Mutating a minibinder against a VOC family protein

The target is a VOC family protein from Eubacteriales, possibly a single domain of it, and the binder is a 91-residue minibinder. All structures and binding outcomes here are computed predictions, not measurements.

Target sequence: MMEQKLFTNRVMQVAILCRDIKKTTEAWAKFLGVPVPPIVTTAPYEKTQAVYRGEPCHARIYQSFFNFENIQYELISPMDDTPSVWLEYLEKNGEGLHHIAFGVKNMKETLEKLDAEGMPTVAKGEYTGGRYAYIDSVDQLTMMLELLEND

Starting design: MLERLKRLIREQARDGRVRPEGDTFTITLNIGGEPNTFTYPIPTSAEEARRVLFELRHTALSVQQAFRQLGDAEGVERARREFERVERLLR

The predicted pose of the binder on its target:
């Protein structure tokens, strides 16, 4: 019998890469009929301890968030040309869908299981109150996965 | 819901959290050291009040996430309380 790999099968977020986050955020706000949400940046490396393909990652992104009642919709734009899971995907595939996200409870154990199944961690880091990881899952699942673990 | 929302707008205008201007009101929040201004119509019908409450709810969630990304725990809690206040008015 196949083992469940994740704590839950509930998708909590979908994320979209864009080149001009101000323009894209304003367009979505106009379409939805909501005020333009804030655009913020990720914290610097000293706080995130981000890793991308096994190396320290100093890349930062702009983010904005919409909430479609039962799922979070995230817009992401790289801040510069620093290599990252976001920039690599954007340059290869263009603007559009980047990942879906799941919440997990045992990040380390989950990452080890996925790695053993041929889906290693491609990037990870810390945020206030938790941690994230991106999974090299496109070959097997046709989708980049992000895992989020909140304390 | 219309009268409850109009009362909330008046109360928050008195304490400086809301600024009415003609047929709109605005809320300005400092997020990451930058002012962010959100503008809504002052509702004149129950249908319009419901739409404004949906917009307020959406903004509260977006602001909550923004404060989370910035590591501003006080901001997160304030946005959470605002979300719950709006939810109560929607009931």
């Amino acid at each position: 019998m196949m083992e469940q790999k994740l704590f839950t099968n509930r998708v909590m977020q979908v994320a979209i890469l864009c080149r001009d986050i101000k323009k894209t955020t304003e367009a979505w706000a106009k379409f939805l009929g909501v005020p333009v949400p804030p655009i913020v940046t990720t914290a610097p490396y000293e706080k995130t301890q981000a890793v991308y393909r096994g190396e320290p990652c100093h890349a930062r992104i702009y983010q904005s968030f919409f909430n479609f009642e039962n799922i979070q919709y995230e817009l992401i734009s790289p801040m510069d040309d620093t290599p990252s899971v976001w920039l690599e995907y954007l340059e290869k595939n263009g603007e559009g869908l980047h990942h879906i996200a799941f919440g997990v409870k045992n990040m380390k154990e989950t990452l080890e299981k996925l790695d053993a199944e041929g889906m290693p961690t491609v990037a990870k880091g810390e945020y206030t109150g938790g941690r994230y990881a991106y999974i090299d899952s496109v070959d097997q699942l046709t989708m980049m996965l992000e895992l989020l673990e909140n304390d | 819901m219309l009268e409850r929302l109009k009362r909330l707008i008046r109360e928050q205008a008195r304490d400086g959290r809301v600024r009415p201007e003609g047929d709109t009101f605005t809320i300005t929040l400092n997020i990451g050291g930058e002012p962010n201004t959100f503008t809504y119509p002052i509702p004149t019908s129950a249908e319009e009040a419901r739409r404004v409450l949906f917009e307020l709810r959406h903004t509260a969630l977006s602001v909550q996430q923004a404060f989370r990304q910035l590591g501003d725990a006080e901001g997160v809690e304030r946005a959470r309380r605002e979300f719950e206040r709006v939810e109560r008015l929607l009931r």

The starting design lays its second helix against the target's strands. Binder His58 and Ser62 hydrogen bond to the backbone of target Asn67 and Phe65, respectively, and binder Arg57 forms a salt bridge with target Glu69. Farther along the helix, Ala66, Gln69 and Leu70 gather around Val40, in a proline-rich loop of the target. The binder's strands meet the same loop, with Ile31, Phe38 and Tyr40 covering target Pro35 and Pro38. Each mutant is made from the best design so far, called the working design, and compared with it.

1. The predicted grip of the Leu70→Val mutant on the target tightens. Both side chains sit against target Val40 from the end of the second helix, while binder Phe38 loses its contact with target Pro35 in the mutant. The shorter hydrophobic side chain may fit more comfortably, though no new contact explains the gain. Val70 joins the working design.

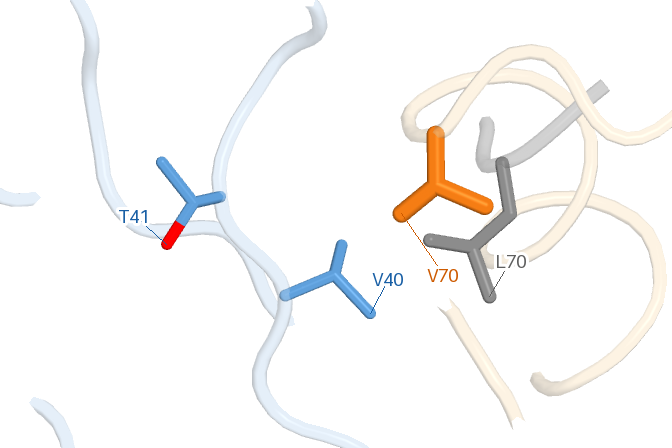
Leu70→Val beside target Val40 and Thr41, with the old side chain in gray, the new one in orange and target residues in blue. Only one of the repeated predictions is pictured each time, with dashes for its possible hydrogen bonds; the text goes by what most predictions agree on, which may be fewer bonds.

2. On the matter of Arg57→Asn, predicted binding suffers. In the working design this helix arginine only grazes target Glu69, yet with asparagine the binder cannot be placed reliably. A long, positive side chain may offer an attraction to the glutamate that a short, neutral one cannot. Arg57 stays.

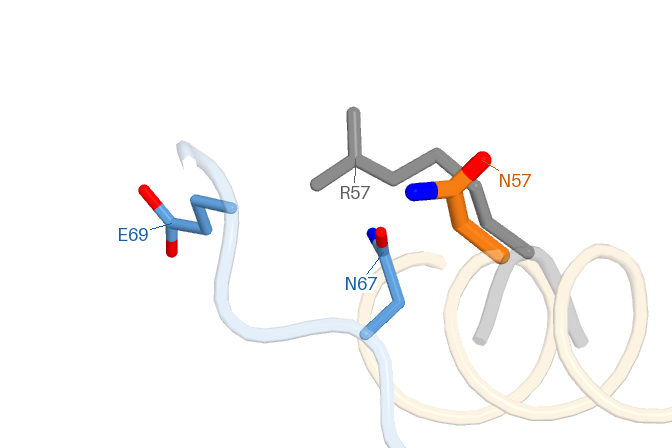
Arg57→Asn near target Asn67 and Glu69.

3. Consider Gln64→Glu/Gln69→Met, which tends to improve modelled binding. Both lie on the second helix, where position 64 makes no lasting target contact in either form. At 69, methionine keeps a backbone hydrogen bond to target Ala43 and still lies against target Gln63 and Phe65. It gives up the hydrogen bond to Gln63 and, in this model, trades contact with target Val40 for Tyr127. A flexible, nonpolar side chain plausibly suits the two aromatic rings, but neither mutation is tested alone. Both are carried forward.

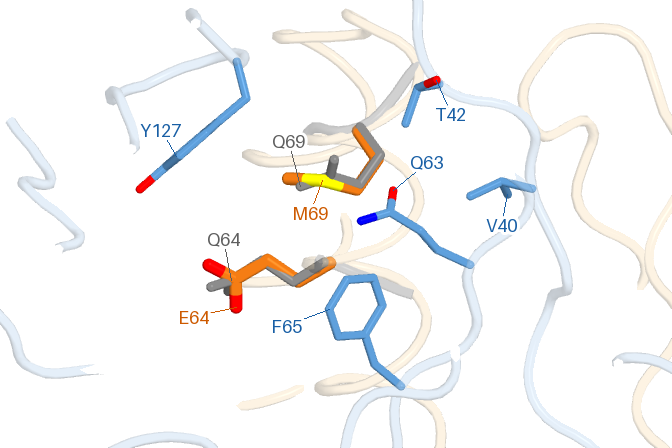
Gln64→Glu/Gln69→Met with target Val40, Thr42, Gln63, Phe65 and Tyr127.

4. The complex formed by the target and the binder bearing Met69→Gln/Val70→Leu is predicted to be far looser than with the working design. Glutamine recovers its hydrogen bond to target Gln63 but lacks the contact with target Tyr127, and leucine still meets target Val40. Nearby, binder Arg68 loses a hydrogen bond to the backbone of target Thr128, while binder Gln65 gains one to target Gln72. Because Glu64 is still present, the result supports Met69 and Val70 as a pair, and both stay.

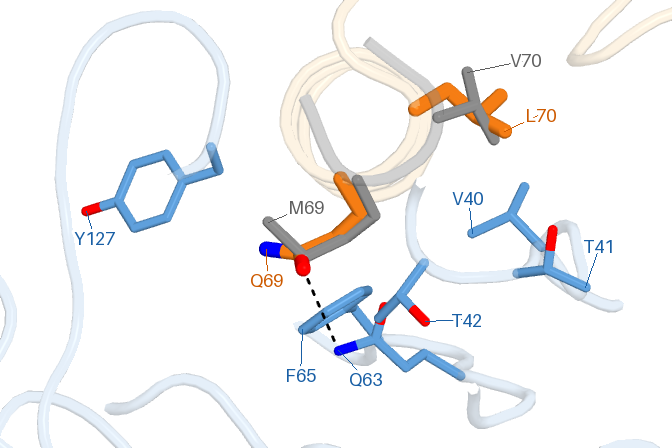
Met69→Gln/Val70→Leu with target Val40, Gln63, Phe65 and Tyr127.

5. The modelled grip of the Leu61→Ile/Gln65→Lys mutant loosens sharply. In the working design, helix residue Leu61 rests on target Asn67, and Gln65 on target Phe65 and Gln72. The mutant has no trustworthy placement, so its contacts are unknown. Isoleucine's branch near the backbone or lysine's charge could be responsible, and neither is kept.

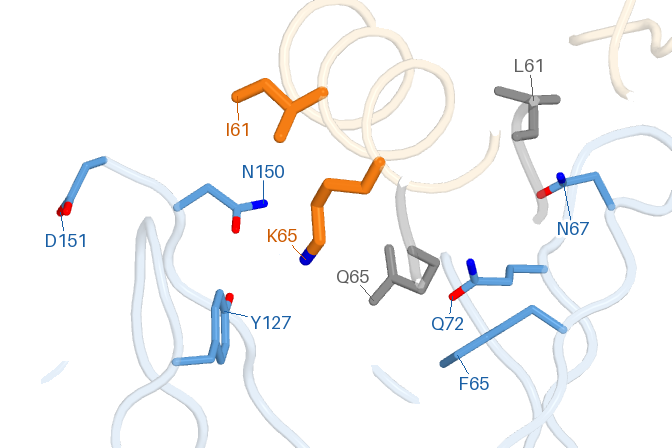
Leu61→Ile/Gln65→Lys with target Phe65, Asn67, Gln72 and Tyr127.

6. With Gly71→Asp/Ala73→Val, predicted binding suffers badly. Gly71, in the loop after the second helix, makes a backbone hydrogen bond to target Lys47, and Ala73, in the third helix, brushes target Thr128. How the mutant sits is uncertain. Glycine may allow a turn that aspartate strains, or valine may crowd the target's loop. Both mutations are dropped.

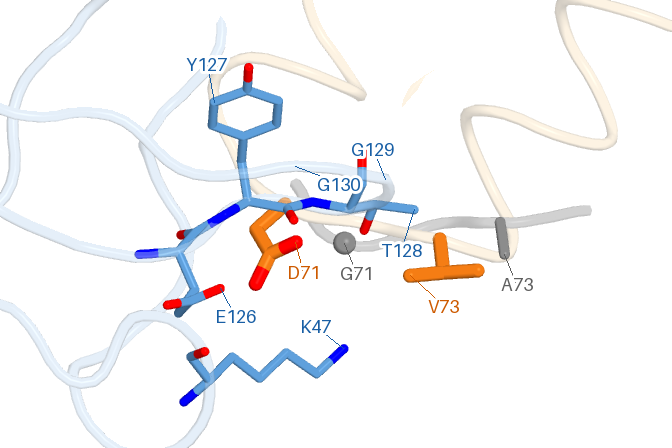
Gly71→Asp/Ala73→Val laid onto the working design's pose, near target Lys47, Tyr127 and Thr128.

7. Consider Ile31→Val, which tends to leave predicted binding alone. This second-strand position touches target Pro38 with either side chain, suggesting that isoleucine's extra carbon adds little. Binder Glu55 loses its contact with target Pro35 at no evident cost. The working design keeps Ile31.

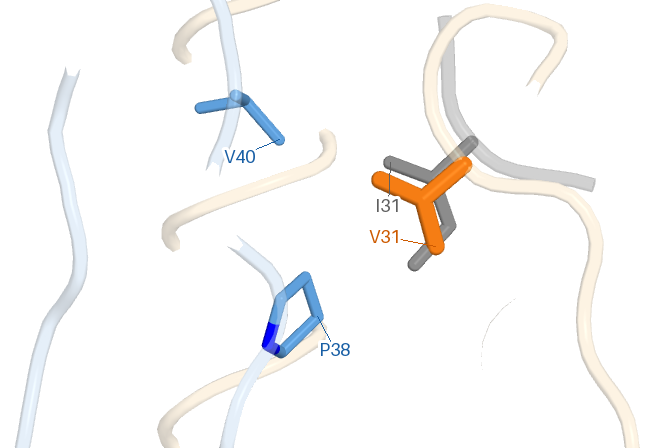
Ile31→Val beside target Pro38 and Val40.

8. The complex with the binder bearing Glu55→Lys is expected to be tighter than with the working design. Glutamate at this second-helix position leans on target Pro35, whereas lysine hydrogen bonds to the backbone of target Gly33. Lysine's amino group can donate to a backbone carbonyl, which a charged glutamate cannot do, and that probably explains the gain. Lys55 is carried forward.

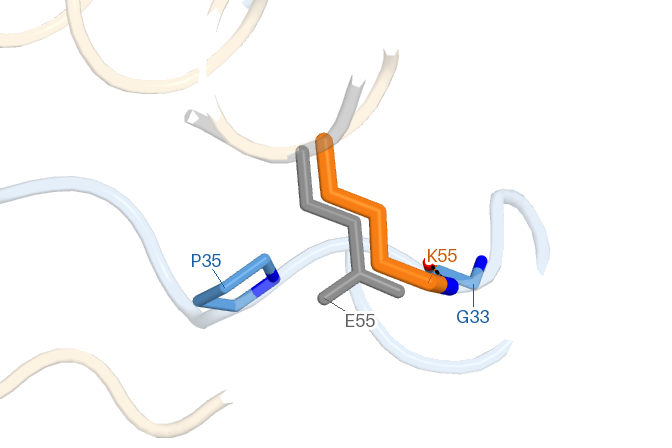
Glu55→Lys beside target Gly33 and Pro35.

9. The computed grip of the Gln65→Asp mutant loosens. Aspartate keeps this helix position's contact with target Phe65 and even adds a hydrogen bond to target Gln72, so the contacts do not explain the loss. Its poor fit to helices, or the cost of partly burying a charge, may outweigh the new bond. Gln65 stays.

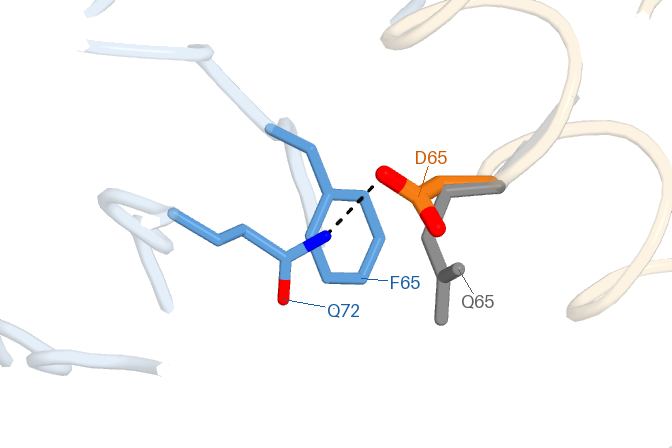
Gln65→Asp beside target Phe65 and Gln72.

10. As for Glu21→Ser/Asn30→Arg, predicted binding is essentially unaffected. These positions, on the binder's first and second strands, have no consistent contact with the target before or after. That is probably why the shift in charge matters so little. Neither mutation is adopted.

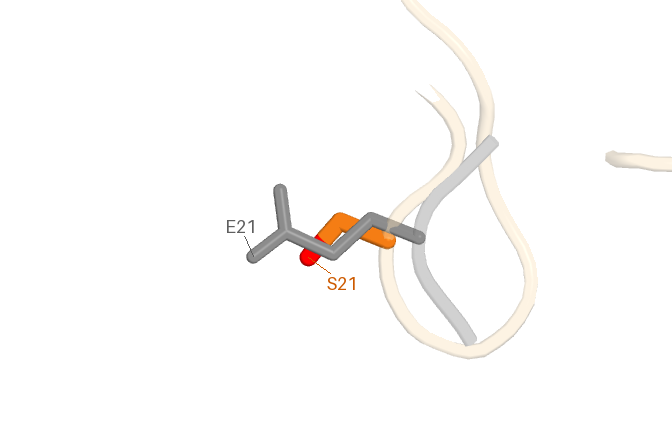
Glu21→Ser, with no target residue close enough to draw.

11. Consider Tyr40→Phe, which tends to leave modelled binding where it is. Either ring lies against target Pro35 from the binder's third strand, although binder Asn36 loses touch with target Pro38 in the mutant. Aromatic faces pair well with proline, and the hydroxyl appears dispensable. Tyr40 remains.

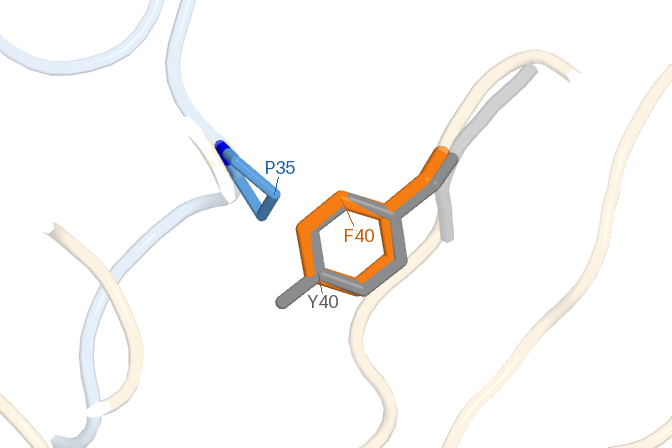
Tyr40→Phe beside target Pro35.

12. The complex with the binder bearing Arg91→Gln is predicted to be about as tight as with the working design. This is the binder's last residue, and neither side chain engages the target in a sustained way. Arg91 is retained.

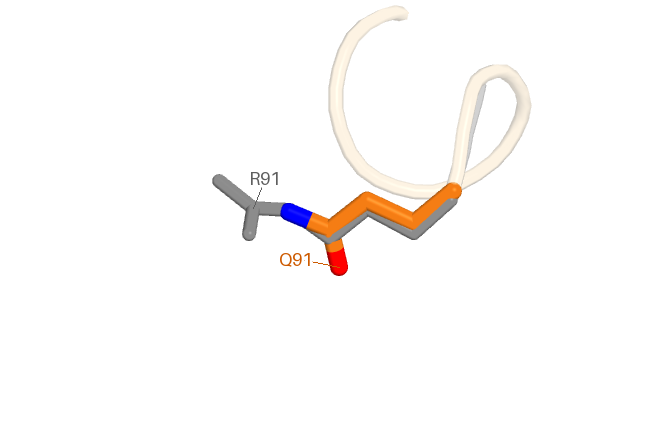
Arg91→Gln, with no target residue near enough to show.

13. The predicted grip of the Asn36→Leu mutant loosens greatly. Leucine meets target Pro38 from the third strand, as asparagine does, but the hydrogen bond from binder Lys55 to target Gly33 disappears. The bulkier, nonpolar side chain may shift how the binder sits along this loop, with the cost appearing elsewhere. Asn36 stays.

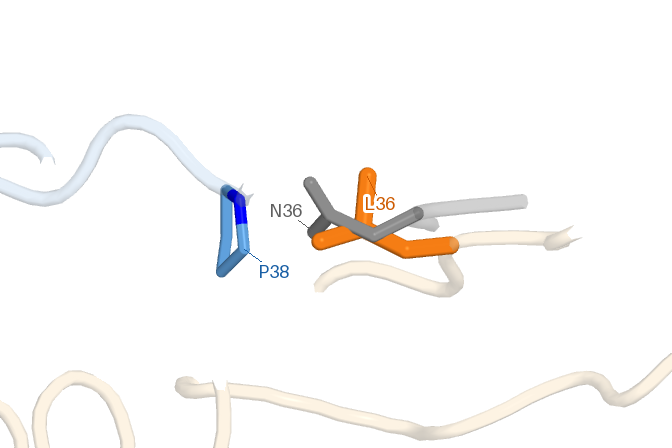
Asn36→Leu beside target Pro38.

14. On the matter of Tyr40→Phe/Phe54→Leu, computed binding is about the same. The ring at 40 again covers target Pro35, and binder Asn36 again loses contact with target Pro38. Position 54, though on the second helix, has no steady partner on the target with either side chain. The working design is unchanged.

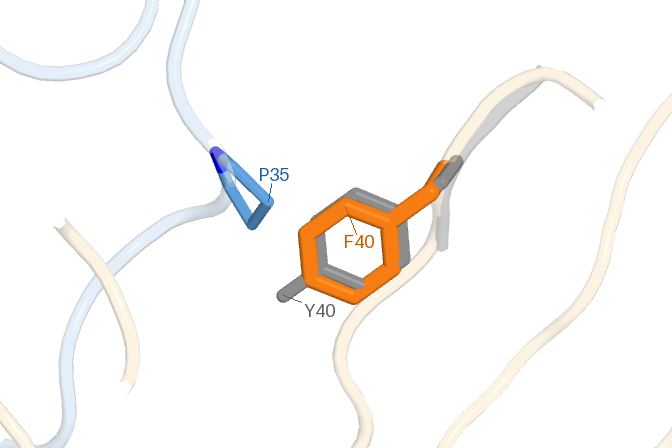
Tyr40→Phe in the double mutant, beside target Pro35.

15. Consider Arg68→Glu, which is predicted to worsen binding severely. Arginine, late in the second helix, hydrogen bonds to the backbone of target Thr128, whereas glutamate scarcely reaches that residue. Binder Asn36 also loses contact with target Pro38. Binder Phe54 now meets target Glu69 and binder Gln65 bonds to target Gln72, evidently without compensating. The lost backbone bond and the reversed charge are the likely causes, and Arg68 stays.

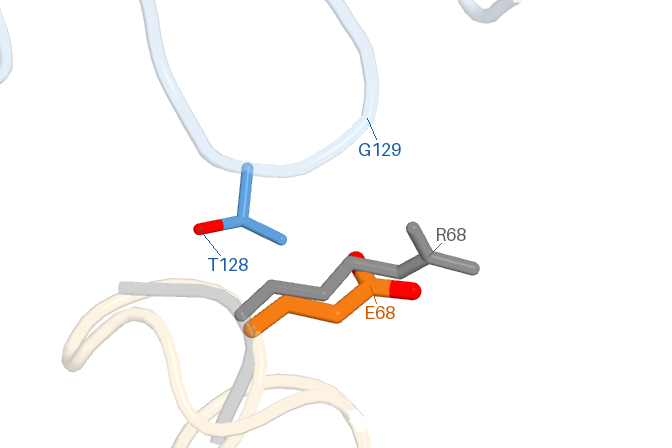
Arg68→Glu beside target Thr128 and Gly129.

The best design overall is mutant 8, which carries Glu55→Lys/Gln64→Glu/Gln69→Met/Leu70→Val relative to the start. It is predicted to bind far better than the starting design, and its interface is modelled with confidence.

Final design: MLERLKRLIREQARDGRVRPEGDTFTITLNIGGEPNTFTYPIPTSAEEARRVLFKLRHTALSVEQAFRMVGDAEGVERARREFERVERLLR

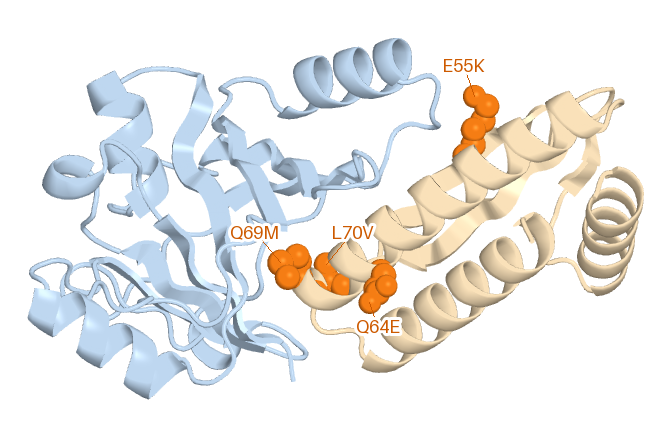
The whole final complex, with the target in pale blue, the binder in pale orange and side chains that differ from the start as orange spheres.

The predictions favor a binder helix that combines close packing with hydrogen bonds to the target's backbone. Binder Lys55, His58, Ser62 and Arg68 bond to target Gly33, Asn67, Phe65 and Thr128, respectively, although His58 and Ser62 are never varied. At the end of the helix, the favored pair is a flexible, nonpolar Met69, which in the final model touches target Val40, Gln63, Phe65 and Tyr127, and a compact Val70 against target Val40.

On the binder's strands, aromatic Phe38 and Tyr40, aliphatic Ile31 and small, polar Asn36 cover target Pro35 and Pro38. Valine serves about as well at binder position 31, as does phenylalanine at 40, and positions 21, 30, 54 and 91 tolerate the changes tried.

The predictions disfavor leucine at binder position 36, asparagine at 57, aspartate at 65 and glutamate at 68, along with the pairs Leu61→Ile/Gln65→Lys and Gly71→Asp/Ala73→Val. They also favor guarding the bonds to the target's backbone: the mutants seen to lose one all fare far worse, even when they gain hydrogen bonds elsewhere.